A minibinder against a PqqD family protein from Microbacterium

The target is a PqqD family protein from Microbacterium, or possibly one domain of it. Its binding site comprises a strand, neighbouring helical surfaces and adjoining loops. The binder is a miniprotein of 63 residues. All structures and binding effects described here are computed, and none has been measured.

Target sequence: MTHSTPVWQRSPGIGWTRDGSTAYIALPARMTPFAVIRLSDVGVAIWELIDGLRDEDEIVSEIVRVWEADEADVRPTVASFIDALATKGVVQPSDG

Starting binder: MLILDKIKGKYRIKVEREKIDGLIIQTITLYILGPKFKNGVEIEIINIFKTEKEADEYLKQFL

Predicted starting complex, target first:
């Protein structure tokens, strides 16, 4: 296929819920000391786009389109966001 | 109670603690620095510890 970078997905077995413009992600104790991650606004939008169907470029494109933002601003922000969440184990590359 | 608030690399890192029912609630807020969207892009990590020693140890990874 045409993906040159991984397709990203929310990690299996991670529970989360959305309340309006806020999302809460529960990290089980076996992964880290008990933790909740709270996201809001554009962070929720990025989180929901990490759906196992989009690579980073596609996520960036959708945020640029929907939020009418400058790609040069969006791309590094999305990259840092994904990196932070991947480090905590709540997102991961889809399949091998 | 504010523990620290500083800029490290691409992030502003704010750490707050609150003691509730003998447990320590630590909130680490990562603000992704750079051009901001509407309300900014931030990630809050909320942990619960039994002791401040445990909270301090966990915090070392961000210092």
């Amino acid at each position: 296929m045409t993906h040159s970078t991984p397709v990203w997905q929310r990690s299996p077995g991670i529970g989360w819920t959305r309340d309006g413009s806020t999302a809460y992600i529960a990290l089980p104790a076996r992964m880290t000391p008990f933790a909740v991650i709270r996201l809001s606004d554009v962070g929720v939008a990025i989180w929901e786009l990490i759906d196992g169907l989009r690579d980073e470029d596609e996520i960036v494109s959708e945020i640029v389109r929907v939020w009418e933002a400058d790609e040069a601003d969006v791309r590094p922000t999305v990259a840092s966001f994904i990196d932070a969440l991947a480090t905590k184990g709540v997102v991961q590359p889809s399949d091998g | 109670m504010l523990i620290l608030d500083k800029i490290k690399g691409k992030y502003r890192i704010k750490v707050e603690r609150e003691k509730i029912d003998g447990l320590i609630i630590q909130t680490i807020t990562l603000y992704i620095l750079g051009p901001k969207f509407k309300n900014g892009v931030e990630i809050e990590i909320i942990n619960i510890f039994k002791t401040e020693k445990e909270a301090d140890e966990y915090l070392k990874q961000f210092l």

In the starting model, the binder's fourth strand pairs with the target strand at Val36 and Arg38. Binder residues Ile32, Val41 and Ile43 gather around target Phe81, while the loop between the binder's third and fourth strands lies beside target Asp73 and Thr77. Each mutant is made from, and compared with, the best design so far, called the working design. All replacements are in the binder.

The first mutant combines Phe37 to Met, Glu44 to Ala and Ile46 to Val, and is predicted to bind far more weakly. Originally, Phe37 reaches from the loop into a patch including target Val42, Ile63 and Val74. On the fourth strand, Glu44 forms a salt bridge with target Arg38, and Ile46 pairs with target Val36. The mutant cannot be placed reliably on the target, so the cause remains open.

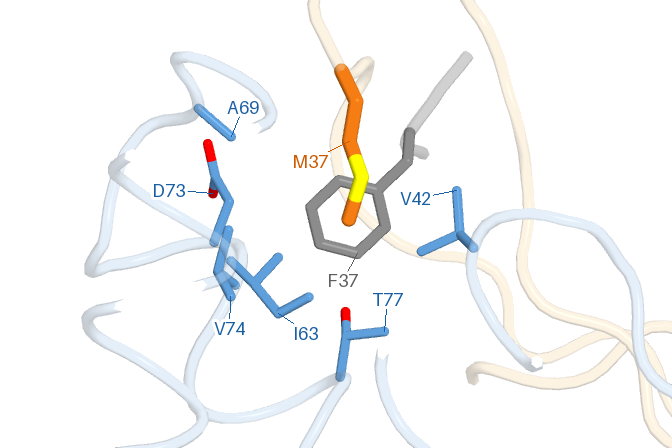
Phe37 to Met near target Val42, Ile63 and Val74, with the old side chain gray, the new one orange and target residues blue. Throughout, dashed lines are the polar contacts of just the one model drawn; the text counts only contacts that most of the models share.

With Glu44 to Ala and Ile46 to Ser, predicted binding is reduced. Both positions keep their backbone hydrogen bonds, but alanine cannot form the salt bridge to target Arg38. Binder Glu42 forms one instead, apparently without making up for the combined change.

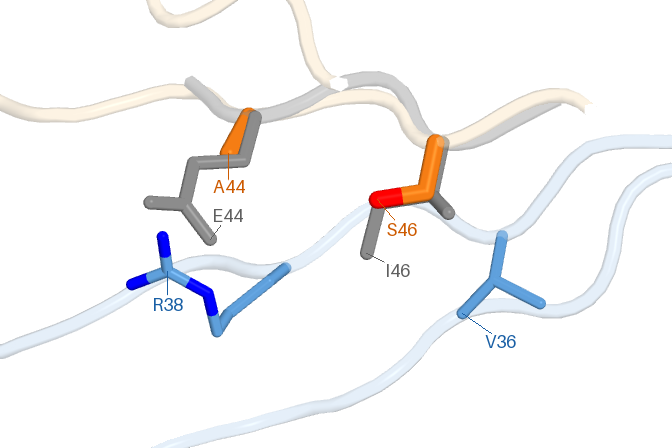
Glu44 to Ala and Ile46 to Ser, with target Val36 and Arg38.

Ile43 to Phe, together with Phe49 to Tyr, makes the modelled interface deteriorate sharply. Beforehand, Ile43 nestles among target Leu39, Phe81 and Leu85, and Phe49, further along the strand, rests on target Pro33. A ring may be too bulky at position 43, but no reliable model of the complex is available to show this.

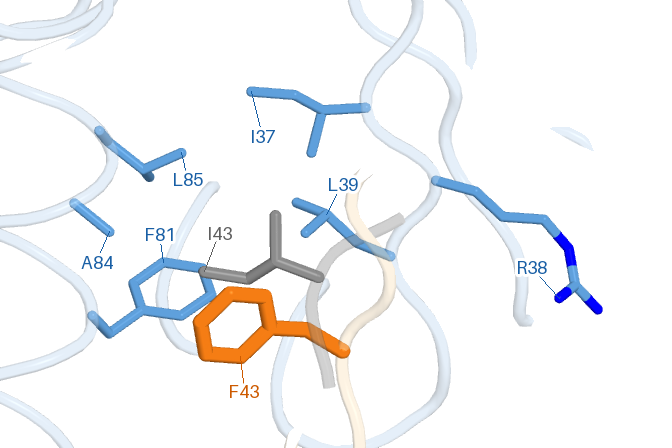
Ile43 to Phe, with target Leu39, Phe81 and Leu85.

A mutant carrying Phe37 to Ile and Ile46 to Leu is predicted to bind more weakly. The smaller Ile37 still touches target Val42 and Val74 but loses Ile63, Ala69 and Thr77. Since Leu46 preserves the backbone pairing, poorer coverage of this largely nonpolar patch is a plausible cause.

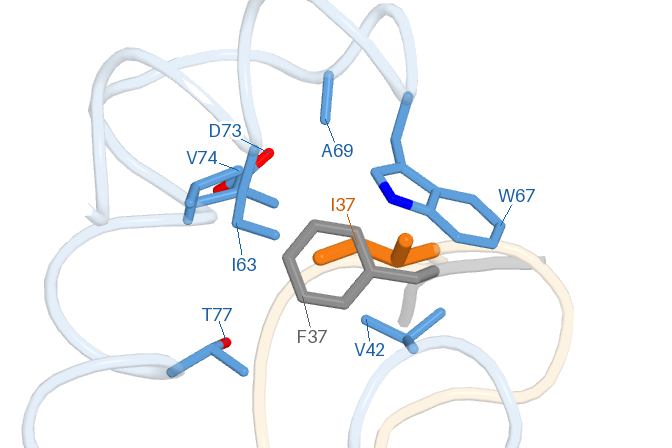
Phe37 to Ile, with target Val42, Ile63, Ala69, Val74 and Thr77.

When Lys10 to Asn accompanies Asn39 to Leu, the modelled interface improves. Loop position 10 only grazes target Ser80 with either residue. Asn39 scarcely reaches target Asp41, whereas the leucine settles against target Val42, Val74 and Thr77, and probably helps by burying nonpolar surface. Nearby, binder Lys36 gains a salt bridge to target Asp70, while Phe37 withdraws from target Ile63 and Val74. This becomes the working design.

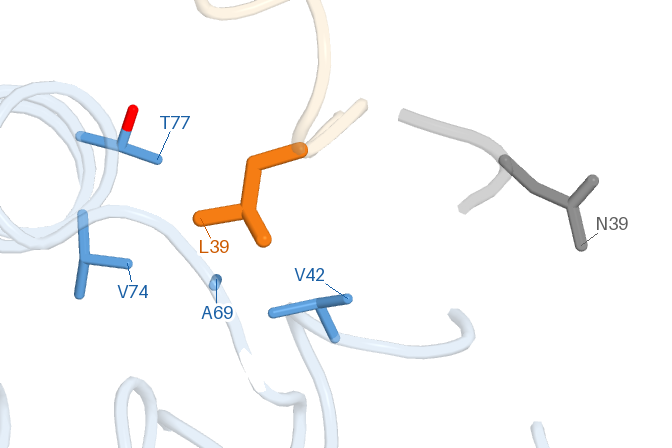
Asn39 to Leu, with target Val42, Val74 and Thr77 and the old binder laid onto the new pose.

Ile28 to Val, Ile48 to Val and Phe62 to Tyr come next, and predicted binding is improved. Position 28, in the third strand, makes no lasting target contact. Position 48 exchanges packing against target Phe34 for a backbone hydrogen bond, extending the strand pairing. In the binder's helix, Phe62 merely leans on target Lys88, while tyrosine, with its added hydroxyl, hydrogen-bonds to it. Either new bond may contribute, and all three replacements are kept.

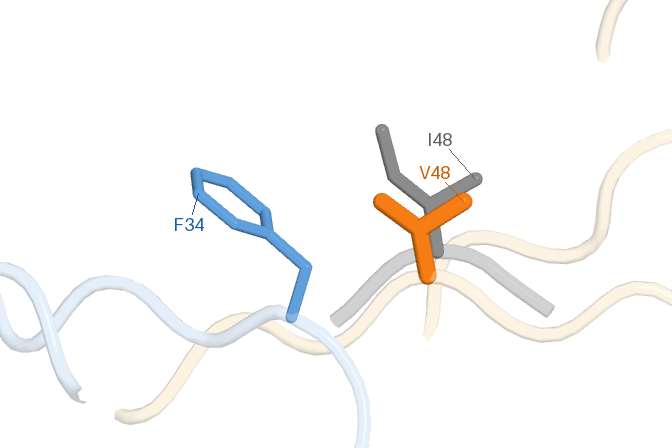
Ile48 to Val, with target Phe34.

The pair Glu42 to Gly and Ile46 to Ala greatly reduces predicted binding. The contacts explain little: position 42 remains marginal, Ala46 still pairs with target Val36, and binder Leu39 slips off target Thr77. Glycine and alanine are poor strand formers, so together they may loosen the fourth strand.

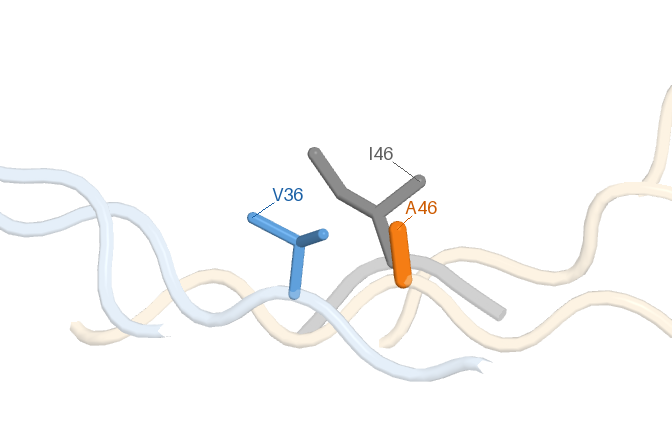
Ile46 to Ala, with target Val36.

With Leu30 to Tyr and Val41 to Lys, the binder is predicted to bind much more weakly. Tyr30, on the third strand, makes fuller contact with target Ala84 than leucine does. Lys41, however, gives up valine's packing against target Val42, Thr77 and Phe81 for a backbone hydrogen bond to target Ser40. A charged side chain probably suits this hydrophobic seat poorly.

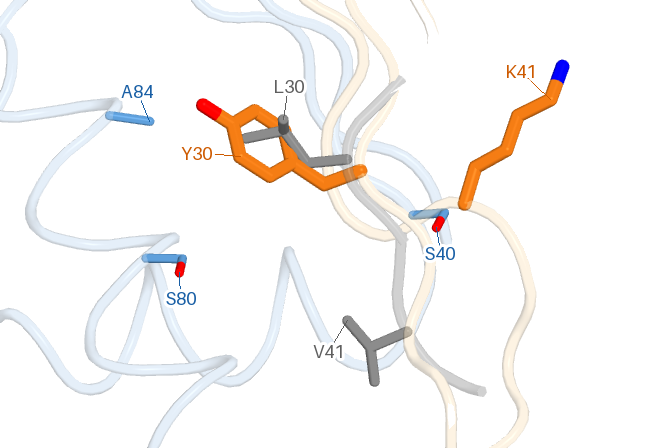
Val41 to Lys and Leu30 to Tyr, with target Ser40, Ser80 and Ala84 and the old binder laid onto the new pose.

Gly34 to Ser and Phe37 to Gly give a mutant predicted to bind more tightly. In the working design both old residues only brush the target, Phe37 having left its original patch. Ser34 now hydrogen-bonds to target Asp73, as do the backbones of binder Gly37 and Lys38. Serine supplies a donor, and glycine's flexibility may let the loop close around the aspartate. Both replacements are carried forward.

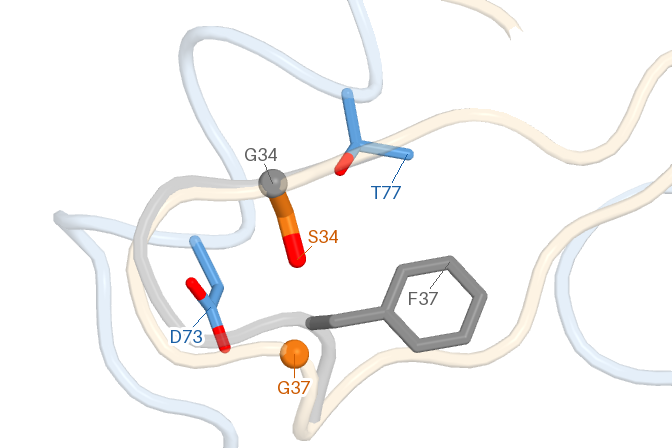
Gly34 to Ser and Phe37 to Gly, with target Asp73 and Thr77.

After Glu16 to Phe, Ile20 to Val and Glu52 to Asp, predicted binding is essentially unchanged. The first two lie in the second strand and the third in the helix, and none engages the target steadily before or after. The working design stays as it is.

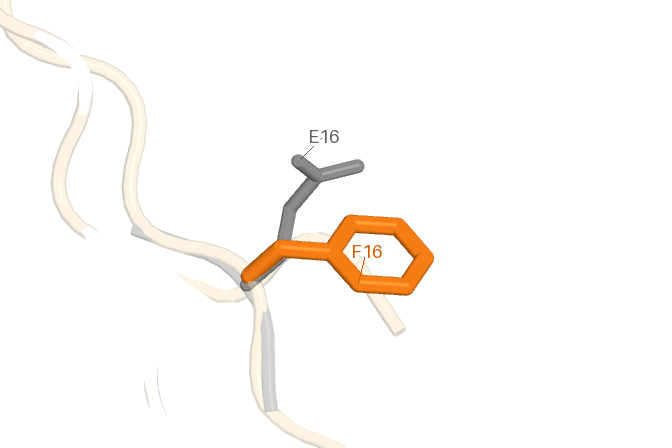
Glu16 to Phe, with no target residue close enough to be drawn.

Combining Lys36 to Asn with Gln61 to Tyr reduces predicted binding. Asn36 offers target Asp70 a neutral hydrogen bond in place of a salt bridge. In the helix, Tyr61 loses glutamine's hydrogen bond to target Lys88, and binder Tyr58 also releases that lysine. Losses at either charged residue could account for the result.

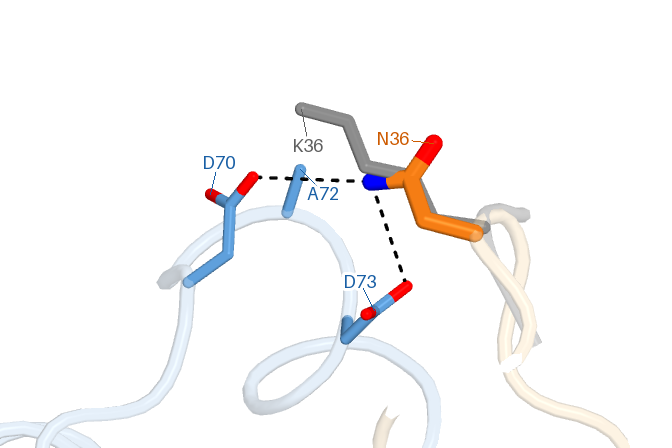
Lys36 to Asn, with target Asp70, Ala72 and Asp73.

Asn10 to Met and Ile43 to Leu are tried together, and the modelled interface deteriorates. Asn10, which by now hydrogen-bonds to target Ser80, yields to a methionine lying against target Pro76. Leu43 retains target Phe81 but shifts from target Leu39 and Leu85 to Ile37 and Ala84. The lost bond and the altered fit may both matter.

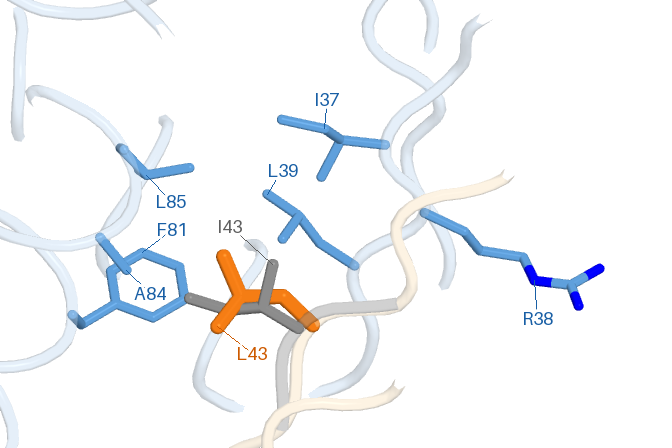
Ile43 to Leu, with target Ile37, Leu39, Phe81, Ala84 and Leu85.

Pairing Ile43 to Leu with Tyr58 to Trp leaves predicted binding greatly reduced. This time leucine keeps isoleucine's partners, which points tentatively to the helix. There Trp58 hydrogen-bonds to target Thr32 instead of Lys88, and binder Gln61 loses its bond to the lysine as well.

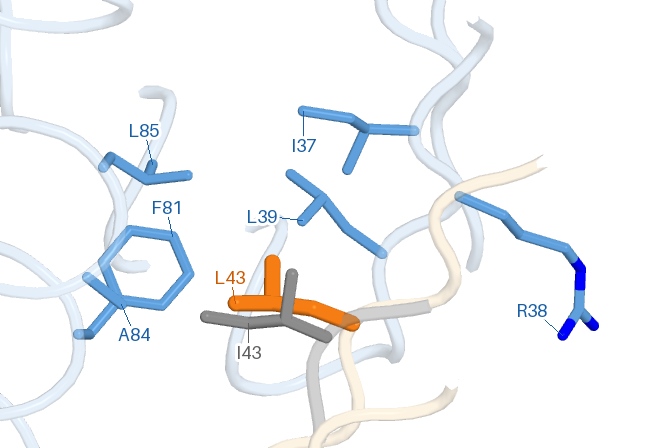
Ile43 to Leu, with target Leu39, Phe81 and Leu85.

The mutant with Ile43 to Tyr and Phe49 to Met is predicted to bind more weakly. Tyr43 touches target Leu39 and Phe81 but misses Leu85, and Met49 does not maintain the ring's contact with target Pro33. Both new side chains appear to match their nonpolar surfaces less well.

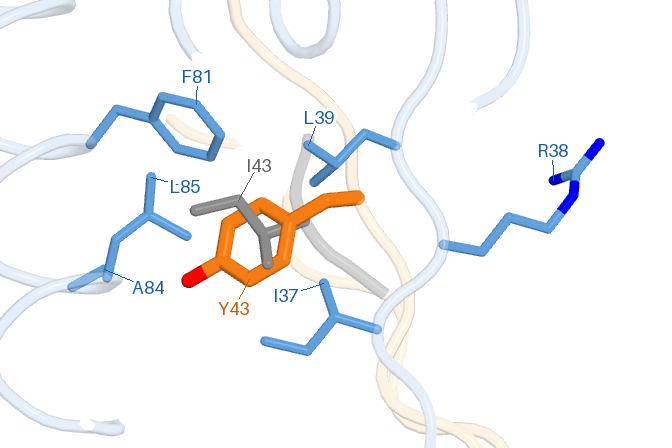
Ile43 to Tyr, with target Leu39, Phe81 and Leu85.

Lys38 to Asn and Ile45 to Arg follow, and the modelled interface deteriorates severely. Position 38 keeps its backbone bond to target Asp73. Arg45 touches target Ile37 as isoleucine does, but brings a positive charge close to target Lys88, whose hydrogen bonds with binder Tyr58 and Tyr62 disappear. Charge repulsion is a likely explanation.

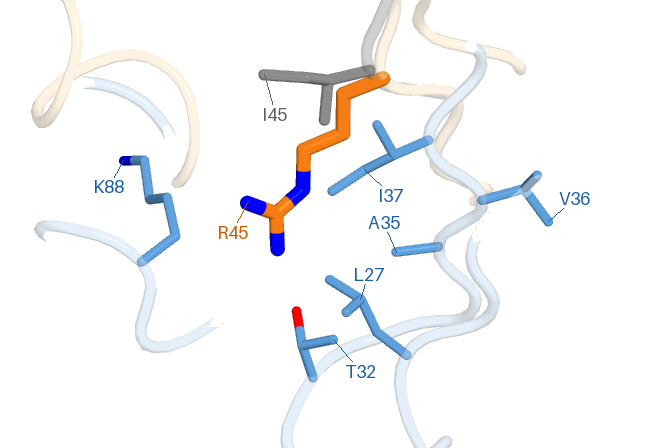
Ile45 to Arg, with target Ile37 and Lys88.

With Pro35 to Gln, Gln61 to His and Tyr62 to His, predicted binding is reduced. Position 35 trades proline's packing against target Pro76 for a backbone bond to target Asp73, while binder Lys38 loses its own. Neither histidine reproduces the earlier hydrogen bonds to target Lys88, so loop and helix may share the cost.

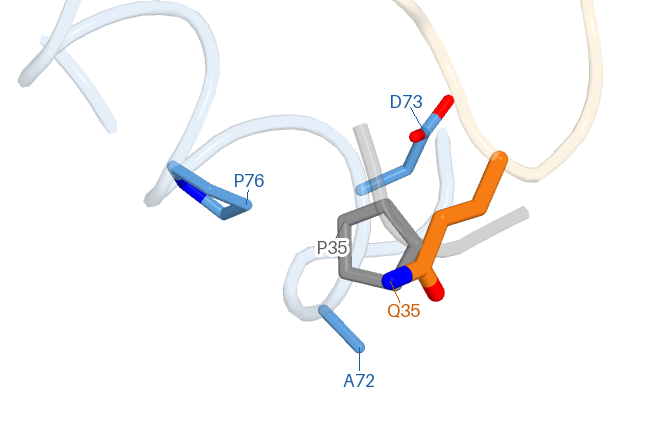
Pro35 to Gln, with target Ala72, Asp73 and Pro76.

Pro35 to Tyr plus Glu44 to Arg yields a design predicted to bind more weakly. Tyr35 leaves target Pro76 for Asp73, and binder Lys38 again loses its bond there. Arg44 preserves the strand pairing but turns the salt bridge with target Arg38 into a presumably unfavourable meeting of like charges.

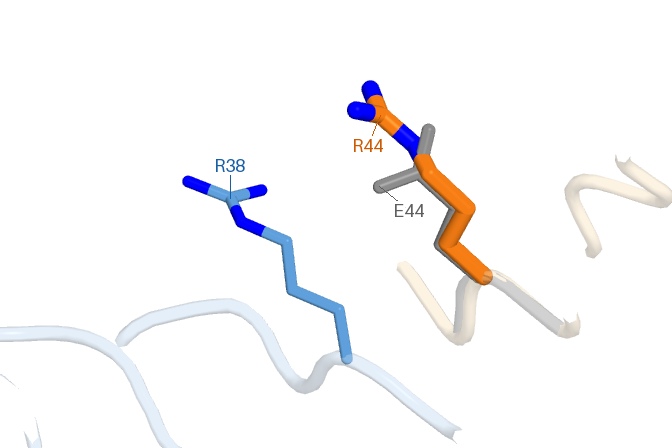
Glu44 to Arg, with target Arg38.

When Ile32 to Ala is combined with Pro35 to Tyr, predicted binding is sharply reduced. Ile32 spans target Thr77, Ser80 and Phe81 from the third strand, whereas alanine reaches only Thr77, probably leaving a gap. Tyr35 again moves to target Asp73, and binder Ser34 loses its hydrogen bond to that residue.

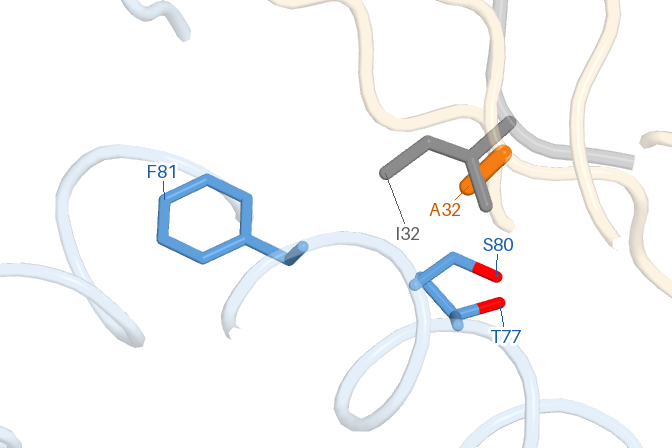
Ile32 to Ala, with target Thr77, Ser80 and Phe81.

With Leu30 to Tyr and Lys38 to His, the modelled interface deteriorates. Local contacts do not explain this, since Tyr30 gains packing against target Ala84 and His38 keeps the backbone bond to target Asp73. The cost may be indirect, as binder Glu44 packs less against target Arg38 and Tyr58 loses its bond to target Lys88.

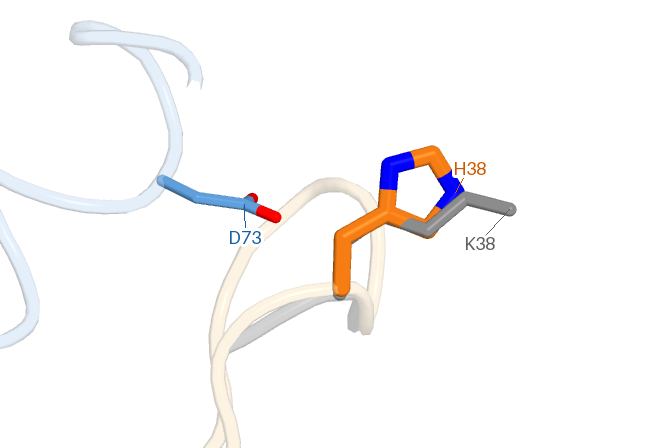
Lys38 to His, with target Asp73.

The best design overall carries Lys10 to Asn, Ile28 to Val, Gly34 to Ser, Phe37 to Gly, Asn39 to Leu, Ile48 to Val and Phe62 to Tyr. It is predicted to bind far more tightly than the starting binder, and its interface is modelled with confidence.

Final binder: MLILDKIKGNYRIKVEREKIDGLIIQTVTLYILSPKGKLGVEIEIINVFKTEKEADEYLKQYL

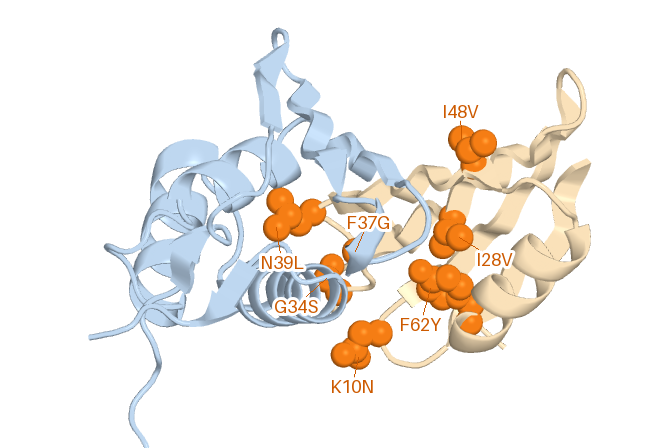
The whole final complex, with the target pale blue, the binder pale orange and side chains that differ from the start as orange spheres.

For this target, the predictions favour a binder strand whose positions 44, 46 and 48 pair with the backbones of target Arg38, Val36 and Phe34, with glutamate at 44 to meet the arginine and phenylalanine at 49 against target Pro33. They favour branched aliphatic side chains for the centre of the interface: binder Ile32, Val41 and Ile43 around target Phe81, and binder Leu39 against target Val42, Val74 and Thr77.

Around that centre, the favoured loop offers Ser34 and its own backbone to target Asp73, Lys36 to target Asp70 and Pro35 to target Pro76. The binder's helix presents the hydrogen-bond acceptors Tyr58, Gln61 and Tyr62 to target Lys88. The models argue against positive charge at binder positions 41, 44 and 45, aromatic rings or leucine at 43, and very small residues at 32, 42 and 46. Because every mutant carries more than one replacement, these preferences for single positions remain inferences.